The site on this Pseudomonadaceae head-tail joining protein poses a mixed chemical problem. A helix displays methionine, leucine and other oily side chains, with aspartates among and beside them, so a binder must cover nonpolar surface without stranding charges away from water. All structures and outcomes here are computed predictions, untested by experiment.

Target: MSFADLMDDMDAAIMASLNDGTGDYLNAAGAVLAGGVEVILDKDVERLDIVSGMVDRAVTITVRRHLLQPLDRKGSFRLDPADWGADGKTWHIDGIAEDDGHLITFYVVP

Starting 68-residue minibinder: PRRLRQRRGISAAILLAIRLSDKDAIRRVLTEPNPEGLTIKERLLQHASRQPASTRGVYIMIVERMFA

Each step modifies the parent, the best design so far. Residues belong to the binder unless identified as the target's.

Q: Say whether L4F/R65E is predicted to hurt or help binding.

A: It hurts greatly, and the start remains the parent. L4 grazes target S17 and N19, while R65 rests against target A13 and A16. The variant cannot be placed reliably. Added negative charge may suit this acidic surface poorly, but the two substitutions cannot be separated.

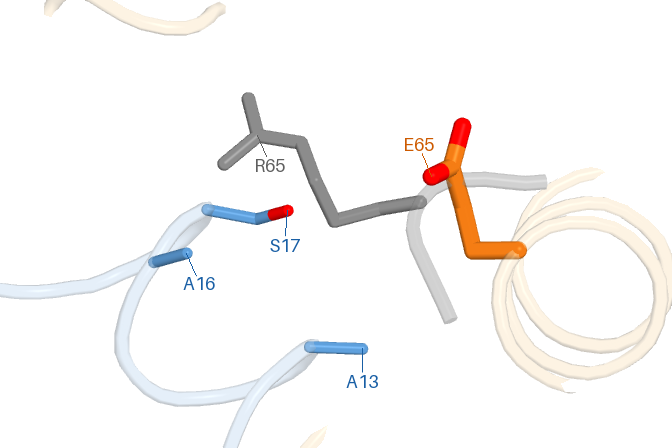
R65E near target A13, A16 and S17, with the old side chain gray, the new one orange and target residues blue. Throughout, dashed lines are the polar contacts of just the one model drawn; the text goes by what most predictions agree on, which may be fewer bonds.

Q: True or false: relative to the parent, R5M is expected to favor binding.

A: False; predicted binding is far worse. R5 forms a salt bridge with target D20, hydrogen-bonds to the backbone of target L41, and lies against target L18 and I40. Methionine holds no lasting contact, and the binder shifts. The charged, hydrogen-bonding tip probably anchors this end, and R5 stays.

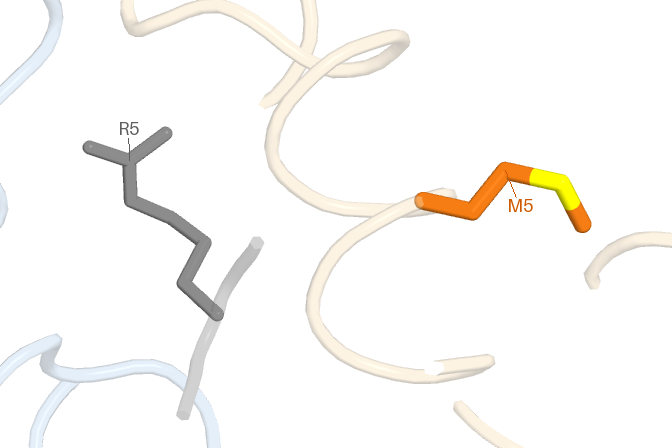
R5M, with the old binder laid onto the new pose.

Q: If P1R/D22L went into the binder, would the modelled complex be more or less stable?

A: Much more stable, and this becomes the parent. Position 1 has no steady partner before or after. Position 22 meets target M10 in both designs, but leucine plausibly covers it without the cost of burying a carboxylate. Elsewhere, R7 gains a salt bridge to target D20 and I40 reaches target L6, while R5 loses its backbone hydrogen bond. Credit belongs to the pair, since neither is tested alone.

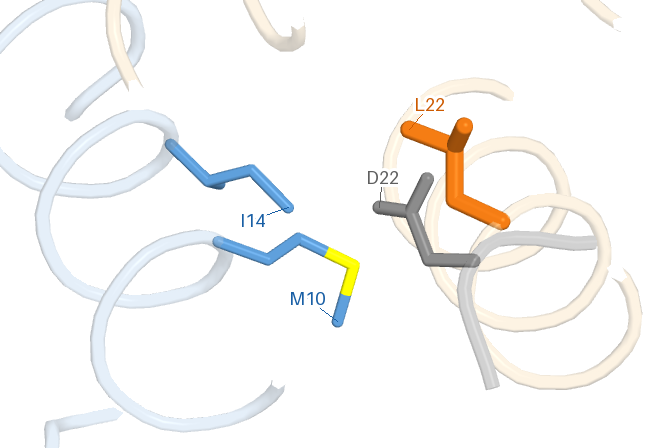
D22L beside target M10 and I14.

Q: What's L20R likely to do to predicted binding?

A: Likely nothing. Neither side chain at this helix 2 position engages the target consistently, so the parent stands.

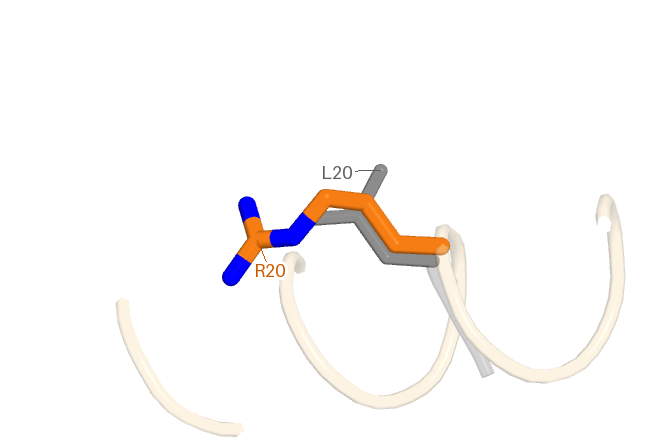
The binder substitution L20R.

Q: Indicate whether L4R/Q6E raises, lowers or preserves computed binding.

A: It preserves it, and the parent is unchanged. In helix 1, position 4 trades glancing contacts with target N19 and G21 for equally light ones with target D20 and D83. Q6 rests on target L18, which glutamate only brushes, suggesting that this contact is dispensable.

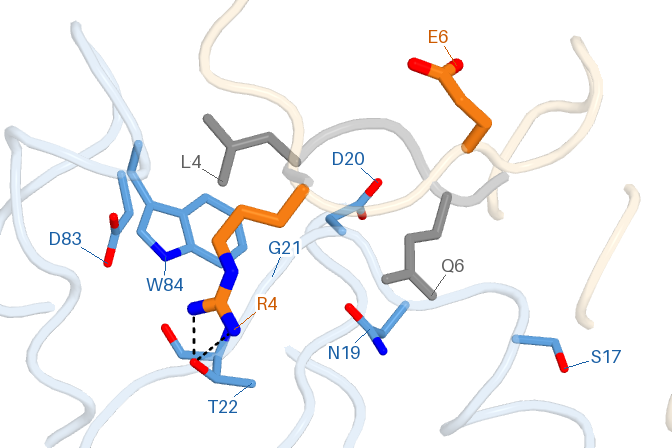
L4R/Q6E near target S17, N19, D20 and D83.

Q: Good or bad for predicted binding: R7H/A12Y?

A: Neither, so the pair is left behind. Histidine gives up the salt bridge to target D20. In helix 2, A12 touches only target D42, whereas tyrosine also covers target I40 and hydrogen-bonds to target T62 and T105. Gain and loss may cancel, or both may be small.

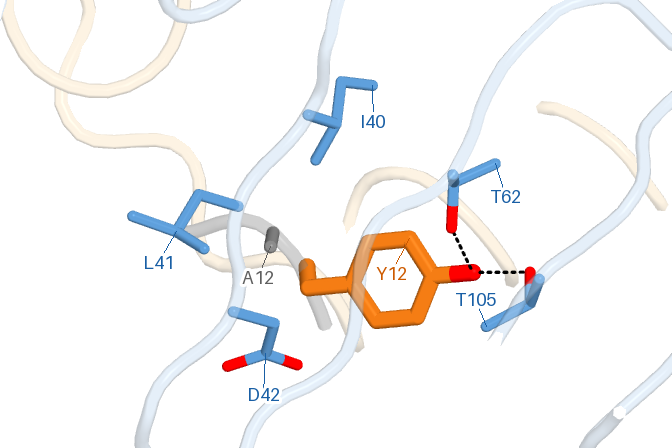
A12Y among target I40, D42, T62 and T105.

Q: Say whether Q6A/R7I hurts or helps modelled binding.

A: Neither, and the parent stays. Position 6 leaves target L18 and merely skims target D20, while position 7 loses its salt bridge to that aspartate. L4 may compensate by settling against target S17 and L18 and making a backbone hydrogen bond with target N19.

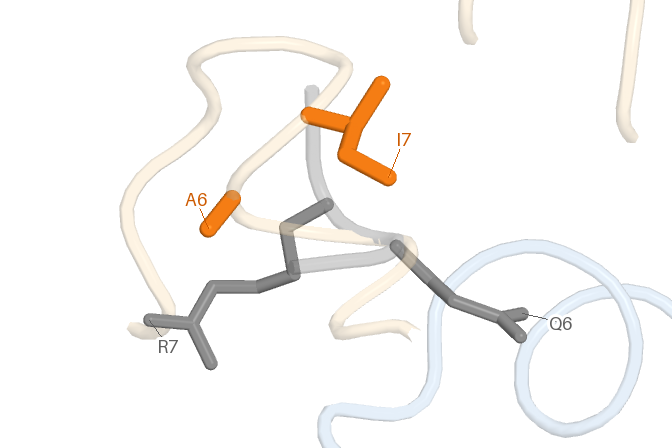
Q6A/R7I, with the old binder superimposed on the new pose.

Q: True or false: L4Y/R19H is predicted to improve on the parent's binding.

A: False; it is predicted to weaken binding and is dropped. Tyrosine reaches target L18, where leucine had only light contacts nearby. In helix 2, R19 lies across target M10, I14 and L103 and forms salt bridges with target D11 and D100. Histidine keeps these partners but, being mostly neutral, offers hydrogen bonds in place of ion pairs. That is a plausible cause, though L4Y may contribute.

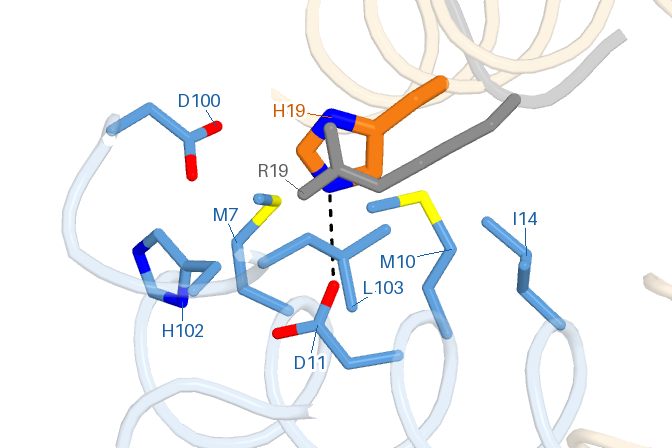
R19H among target M10, D11, I14, D100 and L103.

Q: With A13R in the binder, would the computed complex be more or less stable?

A: About equally stable, so alanine stays. Both side chains only graze target D42 from helix 2. Placing opposite charges near each other does not guarantee a salt bridge.

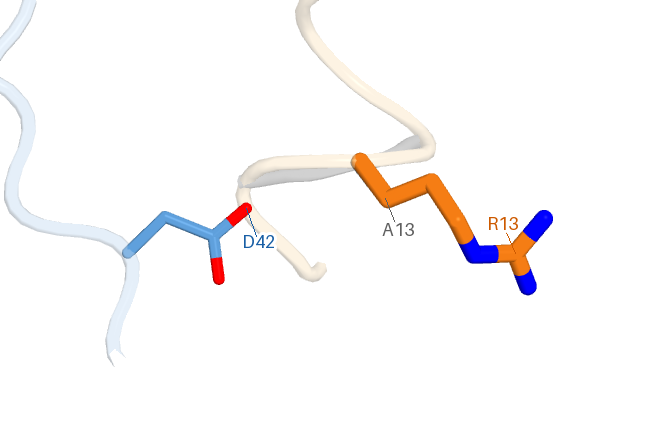
A13R near target D42.

Q: What's A12L likely to do to modelled affinity?

A: Likely nothing, and it is not kept. Leucine sits against target D42 just as alanine does, so the extra bulk finds no new partner. Elsewhere, L4 and R5 gain contact with target L18 and R3 with target D20, while R7 and K23 lose their salt bridges.

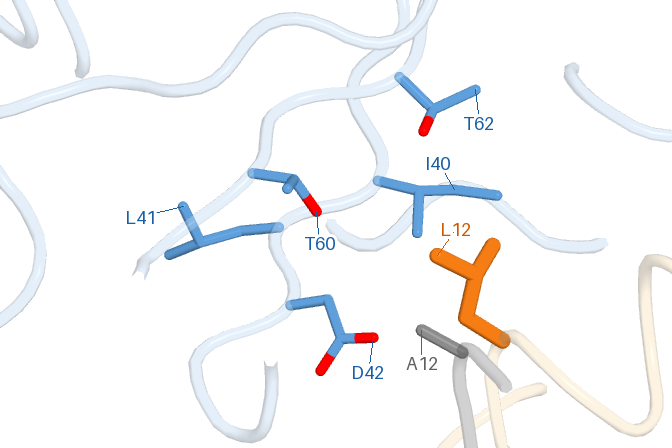
A12L near target I40, D42 and T62.

Q: Indicate whether R7F raises, lowers or preserves expected binding.

A: It preserves it, leaving the parent in place. A salt bridge with target D20 gives way to nonpolar contact with target L18. Position 7 appears to tolerate very different chemistry.

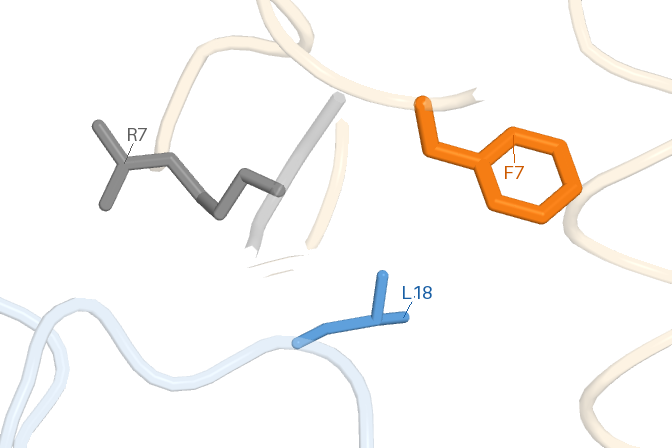
R7F near target L18, with the old binder laid onto the new pose.

Q: Good or bad for computed binding: R8L?

A: Good, and this becomes the parent. R8, in helix 1, has no steady partner, and leucine just brushes target L18. L4 and R5 also settle onto that target residue and R3 meets target D20, while the R7 salt bridge is lost. Leucine may help seat the helix near an oily patch, but A12L brings similar rearrangements without benefit, so the contacts do not fully explain the gain.

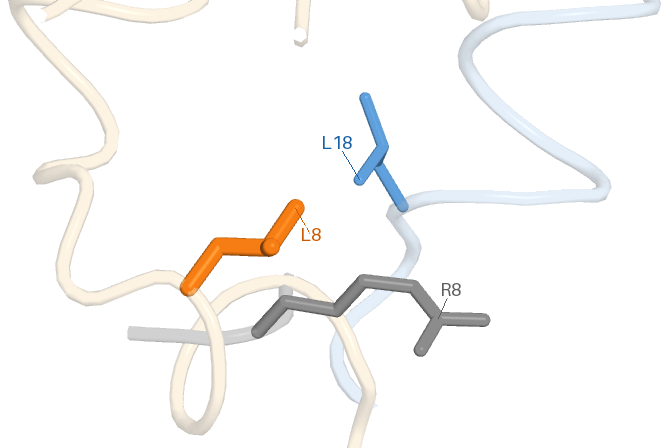
R8L near target L18.

Q: Say whether N34D is expected to hurt or help binding.

A: Neither, so asparagine stays. This loop position makes no lasting target contact with either residue, which probably explains why the added charge is tolerated.

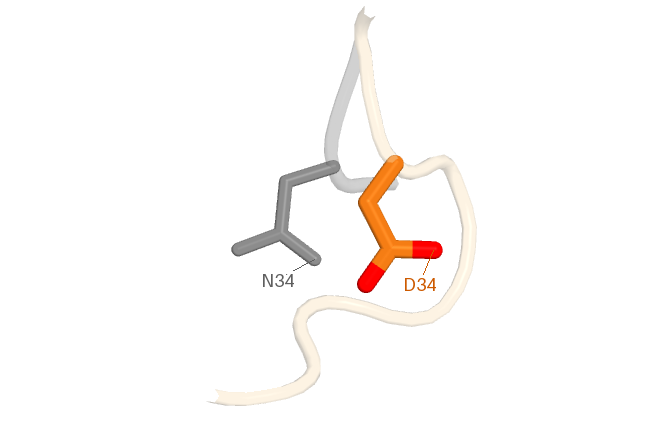
The binder substitution N34D.

Q: True or false: relative to the parent, L22Y would favor predicted binding.

A: False; predicted binding is about the same, and leucine remains. Both residues cover target M10, suggesting that an aliphatic chain and an aromatic ring serve equally well against methionine.

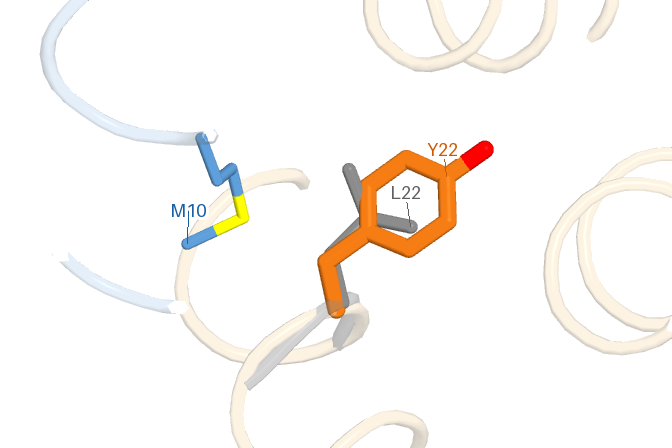
L22Y beside target M10.

Q: If L8I/L16F went in, would the predicted complex be more or less stable?

A: About equally stable, and the parent stands. Isoleucine skims target L18 as leucine does. In helix 2, L16 lightly touches target T62 and L103, while phenylalanine lies against target I40 and T62. The fuller contact brings no net gain, perhaps because K23 loses its salt bridge to target D100.

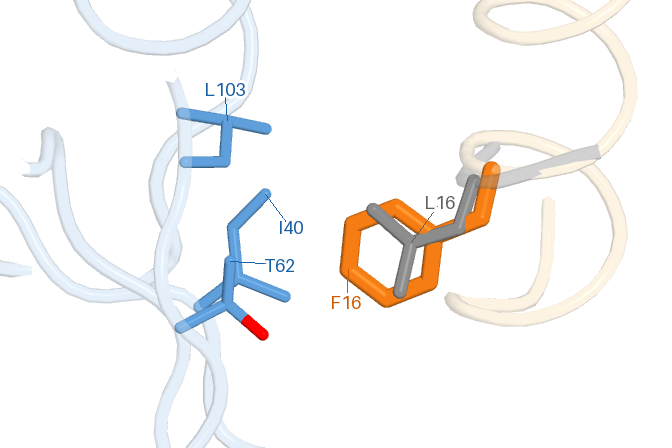
L16F near target I40, T62 and L103.

Q: What's M61F/R65S likely to do to computed binding?

A: Likely nothing, so neither is carried forward. In helix 4, phenylalanine keeps methionine's contact with target L18 and adds target S17. Serine gives up arginine's packing and hydrogen bond with target S17 and scarcely reaches target A13. The ring may fill in for the shortened neighbor.

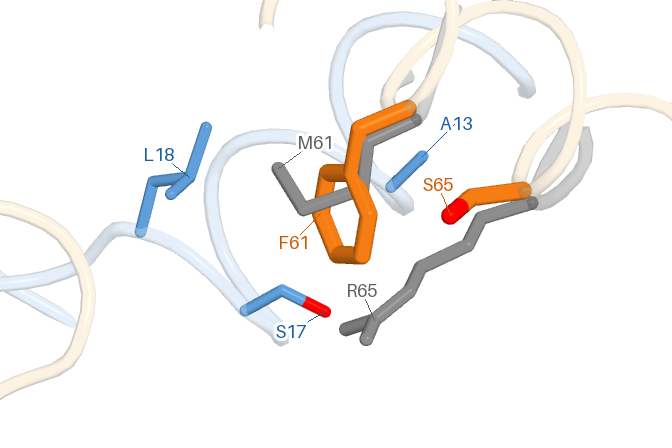
M61F/R65S beside target A13, S17 and L18.

Q: Indicate whether R3K/M66W raises, lowers or preserves modelled binding.

A: It preserves it, and the parent is retained. In the opening loop, lysine rests against target D20 as arginine does. In helix 4, tryptophan extends methionine's contact with target M10 to target L6 and D9. F67 meanwhile loses touch with target L6, so coverage may simply be redistributed.

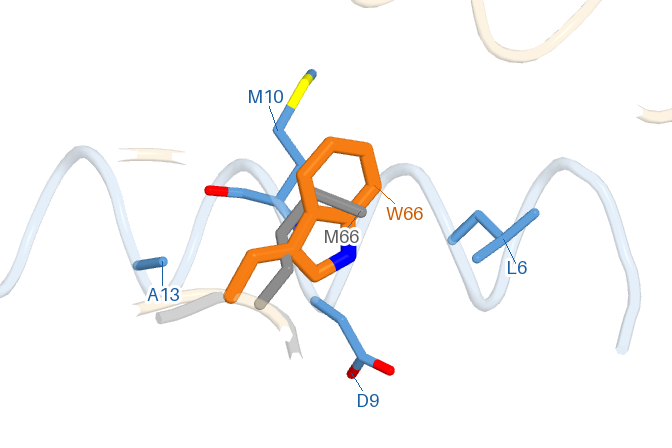
M66W near target L6, D9, M10 and A13.

Q: Good or bad for expected binding: R19E?

A: Very bad, and arginine stays. Glutamate still lies against target M10, I14 and L103, but it puts negative charge beside target D11 and D100, where arginine forms salt bridges. With the packing retained, the switch from attraction to repulsion is the likely cause.

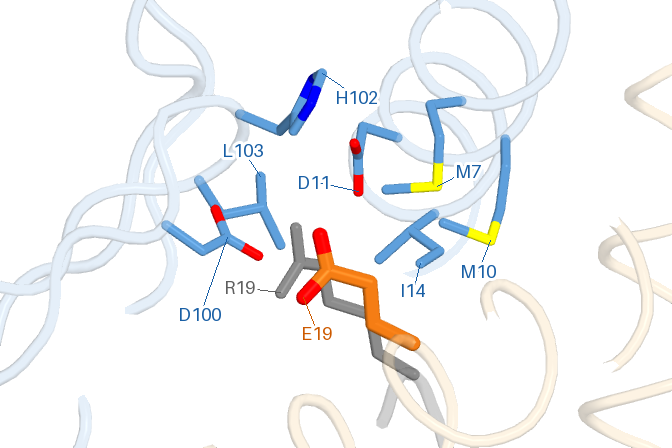
R19E among target M10, D11, I14, D100 and L103.

The best design in the series carries P1R/R8L/D22L and is predicted to bind far better than the start, with a confidently modelled interface.

Its sequence: RRRLRQRLGISAAILLAIRLSLKDAIRRVLTEPNPEGLTIKERLLQHASRQPASTRGVYIMIVERMFA

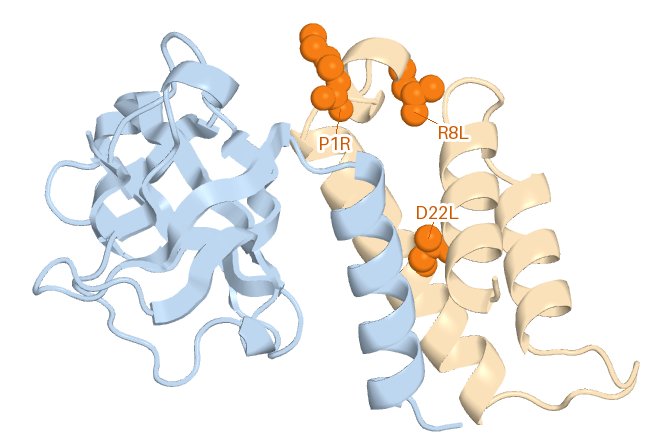
The whole final complex, with the target pale blue, the binder pale orange and the side chains that differ from the start as orange spheres.

The predictions favor a binder with two well-placed arginines: R5 against target D20, and R19 pairing with target D11 and D100 while lying over nonpolar neighbors. K23 adds another salt bridge to target D100, though some variants lose it without a net penalty.

Around these charges, the models favor nonpolar coverage of the target helix. Leucine or tyrosine at position 22 suits target M10, and leucine or isoleucine at position 8 suits the edge of target L18. I26, L30, I40 and F67 cover the patch around target F3 and L6, and L15 and I62 cover target I14 and L18, although no step varies these positions.

The changes to avoid, by prediction, are swapping R5 for a nonpolar chain and reversing the charge at position 19. Histidine at 19, aspartate at 22, glutamate at 65 and aromatic residues at 4 are suspect only from paired substitutions. Larger side chains at positions 12, 16, 61 and 66 bring no predicted gain in the variants tried, even when they add contacts.